# Designing a nanobody against a UBL3-like protein

The target is a UBL3-like ubiquitin domain-containing protein from Trebouxiophyceae, a class of green algae.

Target sequence: MGANEVAVRFRHTCGVDSGPYPFPLAASISSLKEKLLAEWPAEGPLAGERPASVAEIKLICSGKFLENNVVLGSLKHVLGEPGSDVVVTMHVVLRPPLPAKAPAAPKAKEPESKSCCCIS

Starting nanobody: QVQLVESGGGLVQAGGSLRLSCTASGYSISTASLAWYRQAPGKERELVAAISYLGSTHYADSVKGRFTISRDNTKNTVSLQMDSLKPEDTAVYYCNALLFDWEEGTMDEFWGQGTQVTVSS

This is the structural model for those sequences.
């Protein structure tokens, strides 16, 4: 891996971090999800929550879910200079288990995101 | 609007116990991930304990076995039971909530004002 990499830390909703892992700037969000699933811990608080597929994973940076086709290099506002020591933090959200029936009503809009960045 | 209000802080002798409580208003916490952070003077804010909307818990190594996080969705509260307190547990403790909307693909983060915990030797 050359100097055109960025370190990504995955922050799980239970407070555990995975990584950081190096990714090329050309890496897509879907490839980040694939790495996360491939490296899913066999032990610890996350072991019982391993998702069945990447479709059950959403990644959040700066308070927004990242679509699968987004490329890391396009997130320049949260990246440092190429080859820098910056570690990008992304939140990992797993599909909630809904046993019988999911809520049907769509949300109209959200409050403005605050202090949402990849490092928090 | 969402508000988080902490209570239960105070002064306690080493070896003692304290229970922090945080009550949310304006939203249900049933689909939120909840955490307690702490910050001692001159130090960075650090995670103490977290409980996800999936039921998983995590504790900082320094508090494992001594602290217990729990949630009561009917009272819209998250609590931190702190046993076997040490002087190094002295800090301001903050309640944190992460609200996720899977369908809309959004996250909102909220913080309480903090409550002081002081452990004397």
């Amino acid at each position: 891996m050359g100097a055109n990499e960025v370190a990504v830390r995955f922050r799980h909703t239970c407070g555990v971090d995975s990584g950081p892992y190096p990714f090329p700037l050309a890496a897509s969000i879907s490839s980040l999800k694939e790495k996360l699933l491939a490296e899913w811990p066999a032990e610890g608080p996350l072991a019982g929550e391993r998702p069945a597929s990447v479709a059950e994973i959403k990644l959040i940076c700066s308070g927004k879910f990242l679509e699968n086709n987004v490329v890391l290099g396009s997130l320049k506002h949260v990246l440092g200079e190429p080859g820098s020591d910056v570690v990008v933090t992304m939140h990992v959200v797993l599909r909630p288990p809904l046993p019988a029936k999911a809520p049907a009503a769509p949300k109209a809009k959200e409050p403005e995101s605050k202090s949402c960045c990849c490092i928090s | 609007q969402v508000q988080l209000v902490e209570s239960g802080g105070g002064l306690v002798q080493a070896g003692g116990s304290l229970r922090l409580s945080c009550t949310a208003s304006g939203y249900s916490i049933s689909t939120a991930s909840l955490a307690w952070y702490r910050q001692a003077p001159g130090k960075e804010r650090e995670l103490v304990a977290a409980i996800s909307y999936l039921g998983s818990t995590h504790y900082a190594d320094s508090v494992k076995g001594r602290f217990t996080i729990s949630r009561d969705n009917t009272k819209n509260t998250v609590s931190l039971q702190m046993d076997s307190l040490k002087p190094e547990d002295t800090a301001v403790y903050y309640c944190n909530a992460l609200l996720f909307d899977w369908e809309e693909g959004t996250m909102d983060e909220f913080w309480g004002q903090g409550t002081q915990v002081t452990v004397s030797s």

The site on the target combines strand residues G15, V16, K58, I60, H91, V93 and L94 with loop residues T13, C14, P45, E49, G63 to F65 and R95 to P97. Numbering is sequential along each chain, and residues below belong to the binder unless marked as the target's. All structures and changes in binding are computed, with no measurement to confirm them. Each design is built on and compared with the incumbent, the best so far.

1. What happens when the starting nanobody takes T31N, S33A, H58N and W102F? Result: it is predicted to bind more tightly and becomes the incumbent. In CDR3, F102 keeps target V93, R95 and P96 and gains target F65, giving up tryptophan's wider reach and its backbone hydrogen bond to target K58. A33 still rests against target T13 without serine's hydrogen bond, N58 stays on target V16, and N31 grazes target P96 and L98. No single substitution can take the credit.

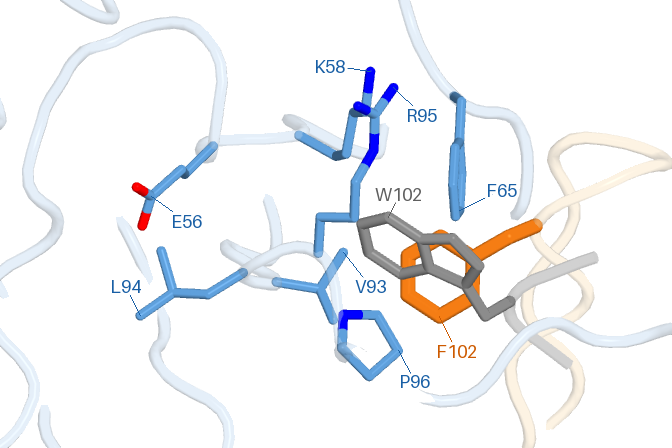
W102F is shown with the old side chain gray, the new one orange, and target residues including K58, F65 and V93 blue. These views use one predicted model apiece and draw its polar contacts as dashes; the description keeps to bonds found in a majority of the models.

2. How do Y53N and F100W fare together? Result: the modelled interface improves, and both are carried forward. In CDR2, tyrosine lay against target V93 and P96 and hydrogen-bonded to the backbone of target L94, whereas asparagine only brushes target T13 and L94. W100 keeps target T13 and V93 but trades target I60 for F65. These contacts do not readily explain the gain.

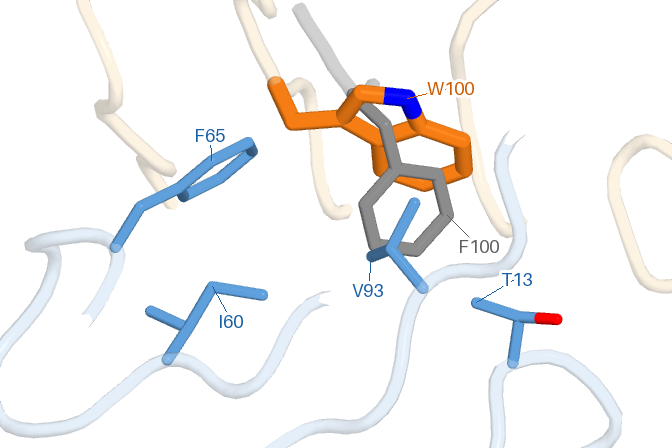
F100W is shown among target T13, I60, F65 and V93.

3. What do Y27K and A33V do in CDR1? Result: they are predicted to be tolerated, and the incumbent stays. Position 27 has no lasting contact either way, and valine meets target T13 as alanine did. The pose shifts, however, taking A50 and S52 off target C14 and breaking the hydrogen bond from S52 to target E49. Why this carries no evident cost is unclear.

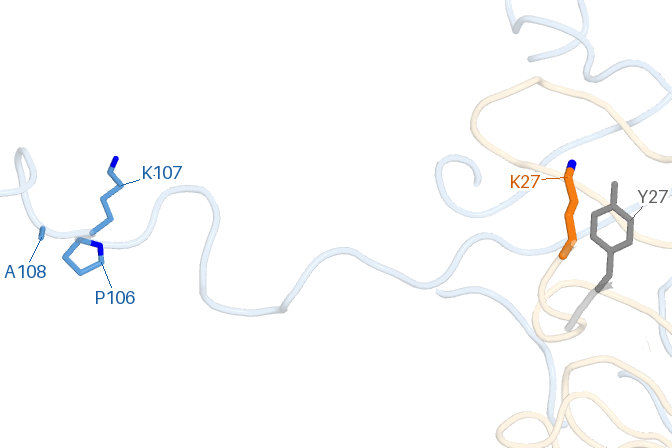
Y27K appears with target P106, K107 and A108.

4. Does G26F change anything? Result: predicted binding is about the same, and the substitution is not kept. Neither residue at this CDR1 position holds a contact with the target, so the added ring probably has nothing to bury itself against.

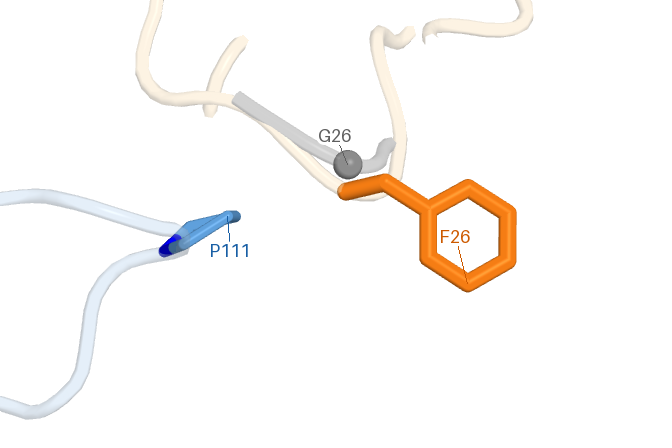
G26F is shown with target P111, the old binder laid onto the new pose.

5. What follows from S52R, N53H, L98W and G105P? Result: the design is far less likely to bind, by the model, and is dropped. S52 had nestled against target T13 and C14 and hydrogen-bonded to target E49, while G105 made a backbone hydrogen bond with target F65. N53 and L98 touched the target only lightly. The new binder cannot be placed reliably, so causes are uncertain, but arginine may crowd serine's niche, and proline has no backbone NH to donate.

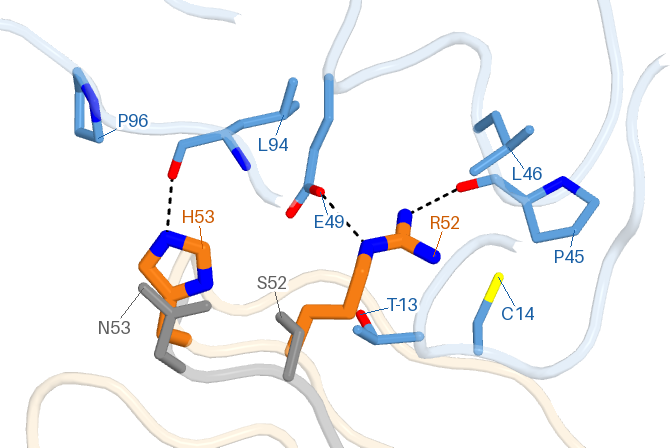
S52R and N53H are drawn with target residues including T13, C14, E49 and L94.

6. And Y27I, N31S, S52N and D101G? Result: this is a much poorer predicted binder, and the incumbent stands. Positions 27 and 31 remain without stable contacts, and G101 loses a faint touch on target F65. N52 hydrogen-bonds to target T13 and E49, but the pose moves. N58 and F102 gain hydrogen bonds, while A50, S56 and W100 lose packing against target C14, E49 and F65, respectively. New hydrogen bonds evidently do not guarantee a better design.

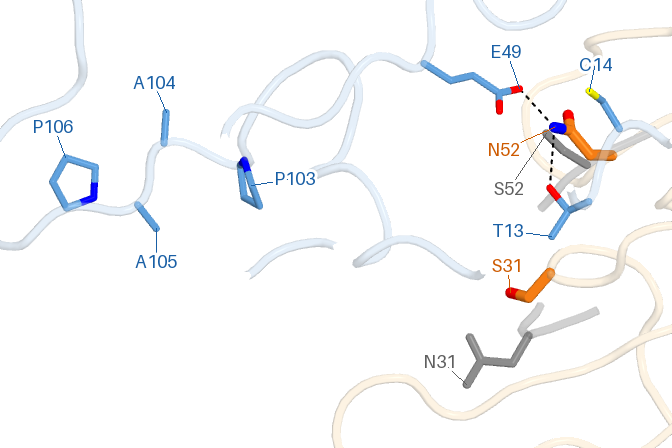
S52N and N31S appear with target residues including T13, C14, E49 and P103.

7. What if F102W alone restores the original tryptophan? Result: the modelled interface holds level, and F102 stays. Both rings lie against target K58, F65, V93 and R95, suggesting that either aromatic can cover this patch. This also cautions against crediting the first design's gain to W102F.

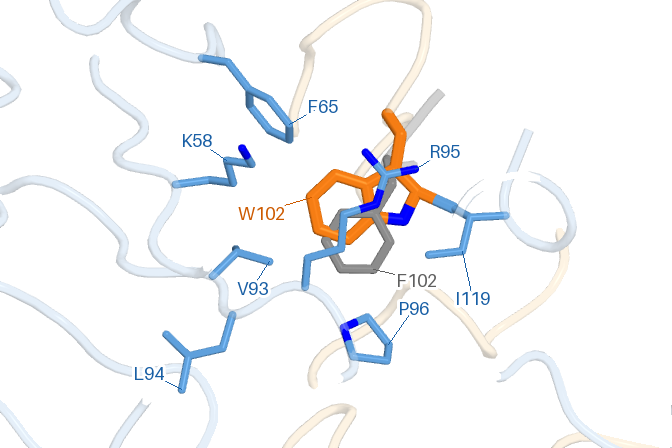
F102W is shown with target residues including K58, F65, V93 and R95.

8. How does F102W fare when paired with D101E? Result: the design is predicted to bind more weakly and is set aside. W102 now leaves target F65, spreads over target E56 to K58 and V93 to P96, and makes a backbone hydrogen bond to target K58. L54 gains target P97, and E101 only skims target F65 and A104. Since F102W alone was neutral, D101E or the pairing is the likely cause, though the contacts do not show why.

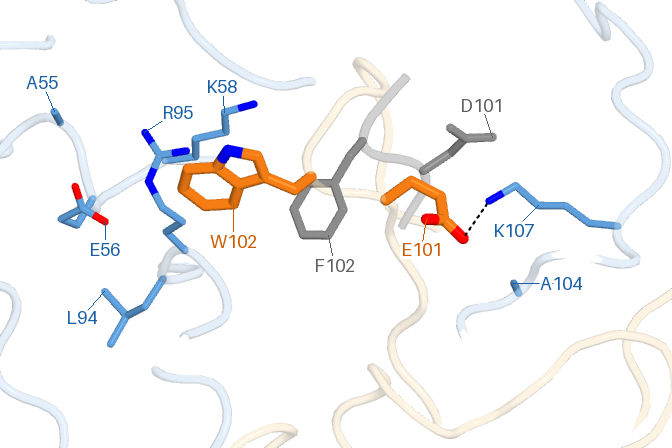
F102W and D101E are drawn with target residues including E56, K58, R95 and A104.

9. What about D101N and T106I in CDR3? Result: the pair is predicted to be tolerated but is not adopted. Both positions remain at the rim, in glancing contact around target F65. A salt bridge appears between E103 and target R95 without a net benefit, perhaps because water competes for exposed charges.

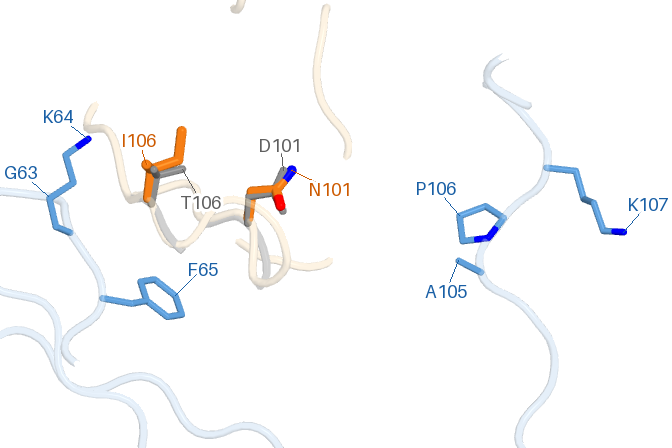
T106I and D101N appear with target residues including G63, K64 and F65.

10. What does F102S do? Result: the modelled interface deteriorates, so F102 is retained. Serine hydrogen-bonds to the backbone of target P97 but surrenders the ring's contacts with target K58, F65, V93 and R95. The pose shifts, bringing new contacts for N53, N58 and T106. These apparently cannot replace the nonpolar surface that phenylalanine or tryptophan buries.

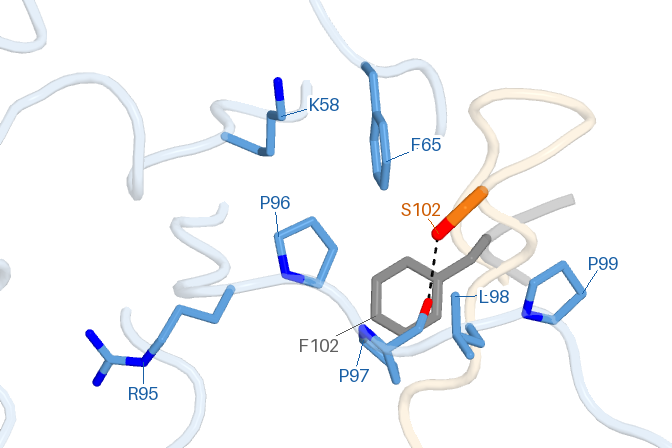
F102S is shown with target residues including K58, F65, R95 and P97.

11. How does the binder respond to G26P and S56A? Result: it is about as likely to bind, by the model, and neither is kept. Position 26 still has no settled partner. In CDR2, A56 loses serine's hydrogen bond to the backbone of target P45, yet stays against target E49 and bonds to it through its own backbone. The hydroxyl therefore seems dispensable.

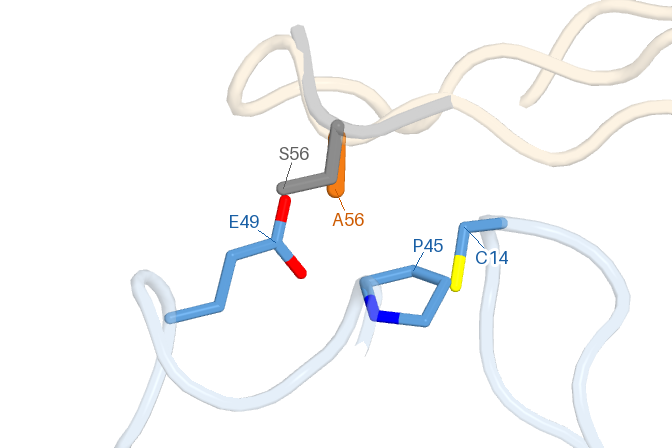
S56A is drawn with target C14, P45 and E49.

12. What comes of S52T, W100V, G105W and M107Y? Result: the set is predicted to be severely damaging and is discarded. M107 had covered target I60 and H91 and paired its backbone with target G63, beside the bond from G105 to target F65. S52 and W100 both met target T13. No dependable pose emerges, so blame cannot be assigned, although bulk at 105 and 107 could disrupt the backbone pairing and V100 could leave a gap.

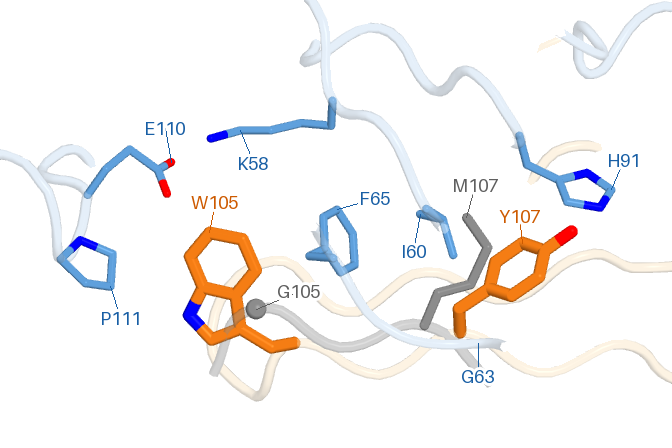
M107Y and G105W appear with target residues including I60, G63, F65 and H91.

13. What if W100F restores the original phenylalanine? Result: it is predicted to be advantageous, giving a new incumbent. F100 keeps target T13 and V93 and returns from target F65 to I60. The smaller ring may let its neighbours seat better: N53 gains a hydrogen bond to the backbone of target L94, N58 reaches target C14, and F102 reaches target L94. Only Y53N separates this design from the first, which points to that substitution as the source of the second design's gain.

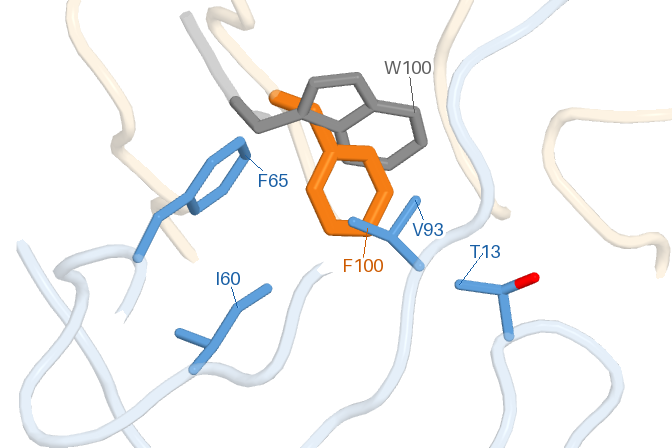
W100F is shown among target T13, I60, F65 and V93.

14. Do Y27K and T106A make a difference? Result: modelled binding is essentially unchanged, as is the incumbent. Position 27 again lacks a stable contact, and A106 grazes target G63, K64 and F65 just as threonine did. With isoleucine also tolerated earlier, the side chain at 106 seems to matter little.

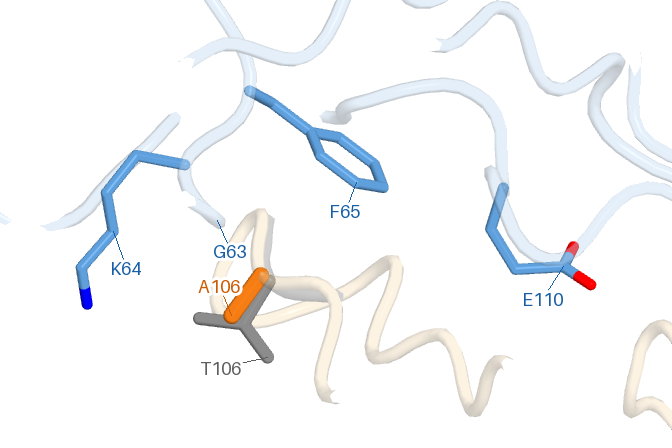
T106A is drawn with target G63, K64, F65 and E110.

15. Where do Y27K, I51V, L99V and F102L lead? Result: the design is a poorer predicted binder and is not kept. Positions 27 and 99 hold no lasting contacts, and 51 still just brushes target T13. L102 retains only target F65, losing target K58 and V93 to P96. That makes the missing ring the likeliest cause, consistent with F102S, though the other substitutions could affect loop shape.

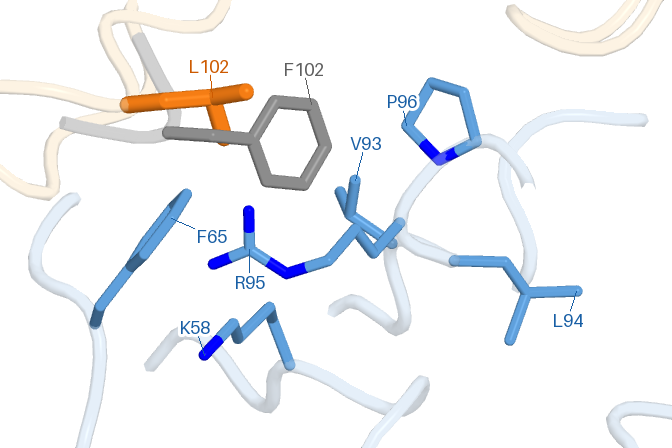
F102L appears with target K58, F65 and V93 to P96.

16. What is the effect of L54I and G105S? Result: the nanobody is predicted to bind more weakly, and the incumbent remains. In CDR2, I54 keeps target E49 and L94 but loses target P96. S105 preserves the backbone bond with target F65 and adds packing there, while F102 loses target K58 and L94. Isoleucine's different branching or serine's added bulk may disturb the fit, but their effects cannot be separated.

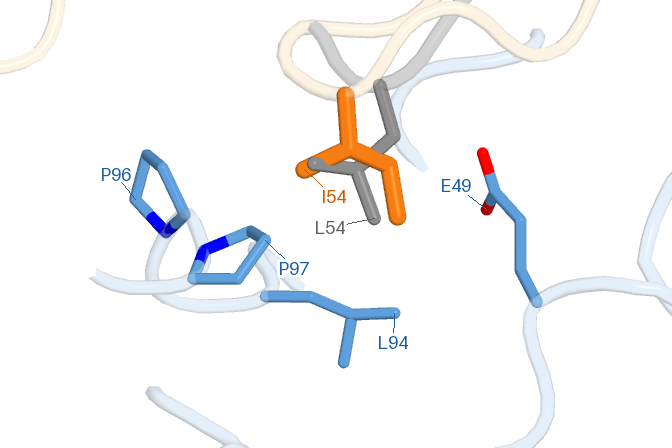
L54I is shown with target E49, L94, P96 and P97.

The best design overall is design 13, which carries T31N, S33A, Y53N, H58N and W102F. It is predicted to bind far more tightly than the starting nanobody, and its interface is modelled with confidence.

Final sequence: QVQLVESGGGLVQAGGSLRLSCTASGYSISNAALAWYRQAPGKERELVAAISNLGSTNYADSVKGRFTISRDNTKNTVSLQMDSLKPEDTAVYYCNALLFDFEEGTMDEFWGQGTQVTVSS

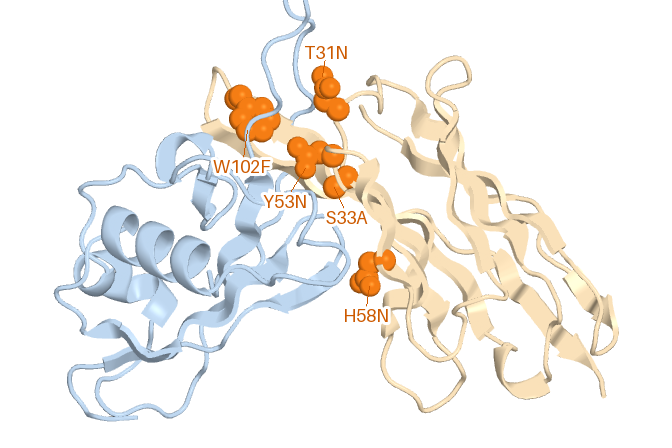
The whole final complex shows the target in pale blue and the binder in pale orange, with side chains that differ from the start as orange spheres.

In CDR3, the predictions favor hydrophobic cover with a close fit. They prefer phenylalanine to tryptophan at 100, against target T13, I60 and V93, and an aromatic ring at 102, among target K58, F65, V93 and R95. The best design also keeps M107 over target I60 and H91, with G105 and M107 pairing their backbones with target F65 and G63.

In and around CDR2, they favor compact polar residues beside a leucine: S52 at target T13, C14 and E49, N53 bonding to target T13 and L94, and N58 at target C14, V16 and P45, with L54 reaching target L94 and P96. A small residue at 56 suits target E49.

The models argue against serine at 102 and, less certainly because these came in combinations, against L102, I54, E101, larger residues at 52 and replacements for G105. Positions 26, 27 and 106 accept substitutions but show no predicted gain.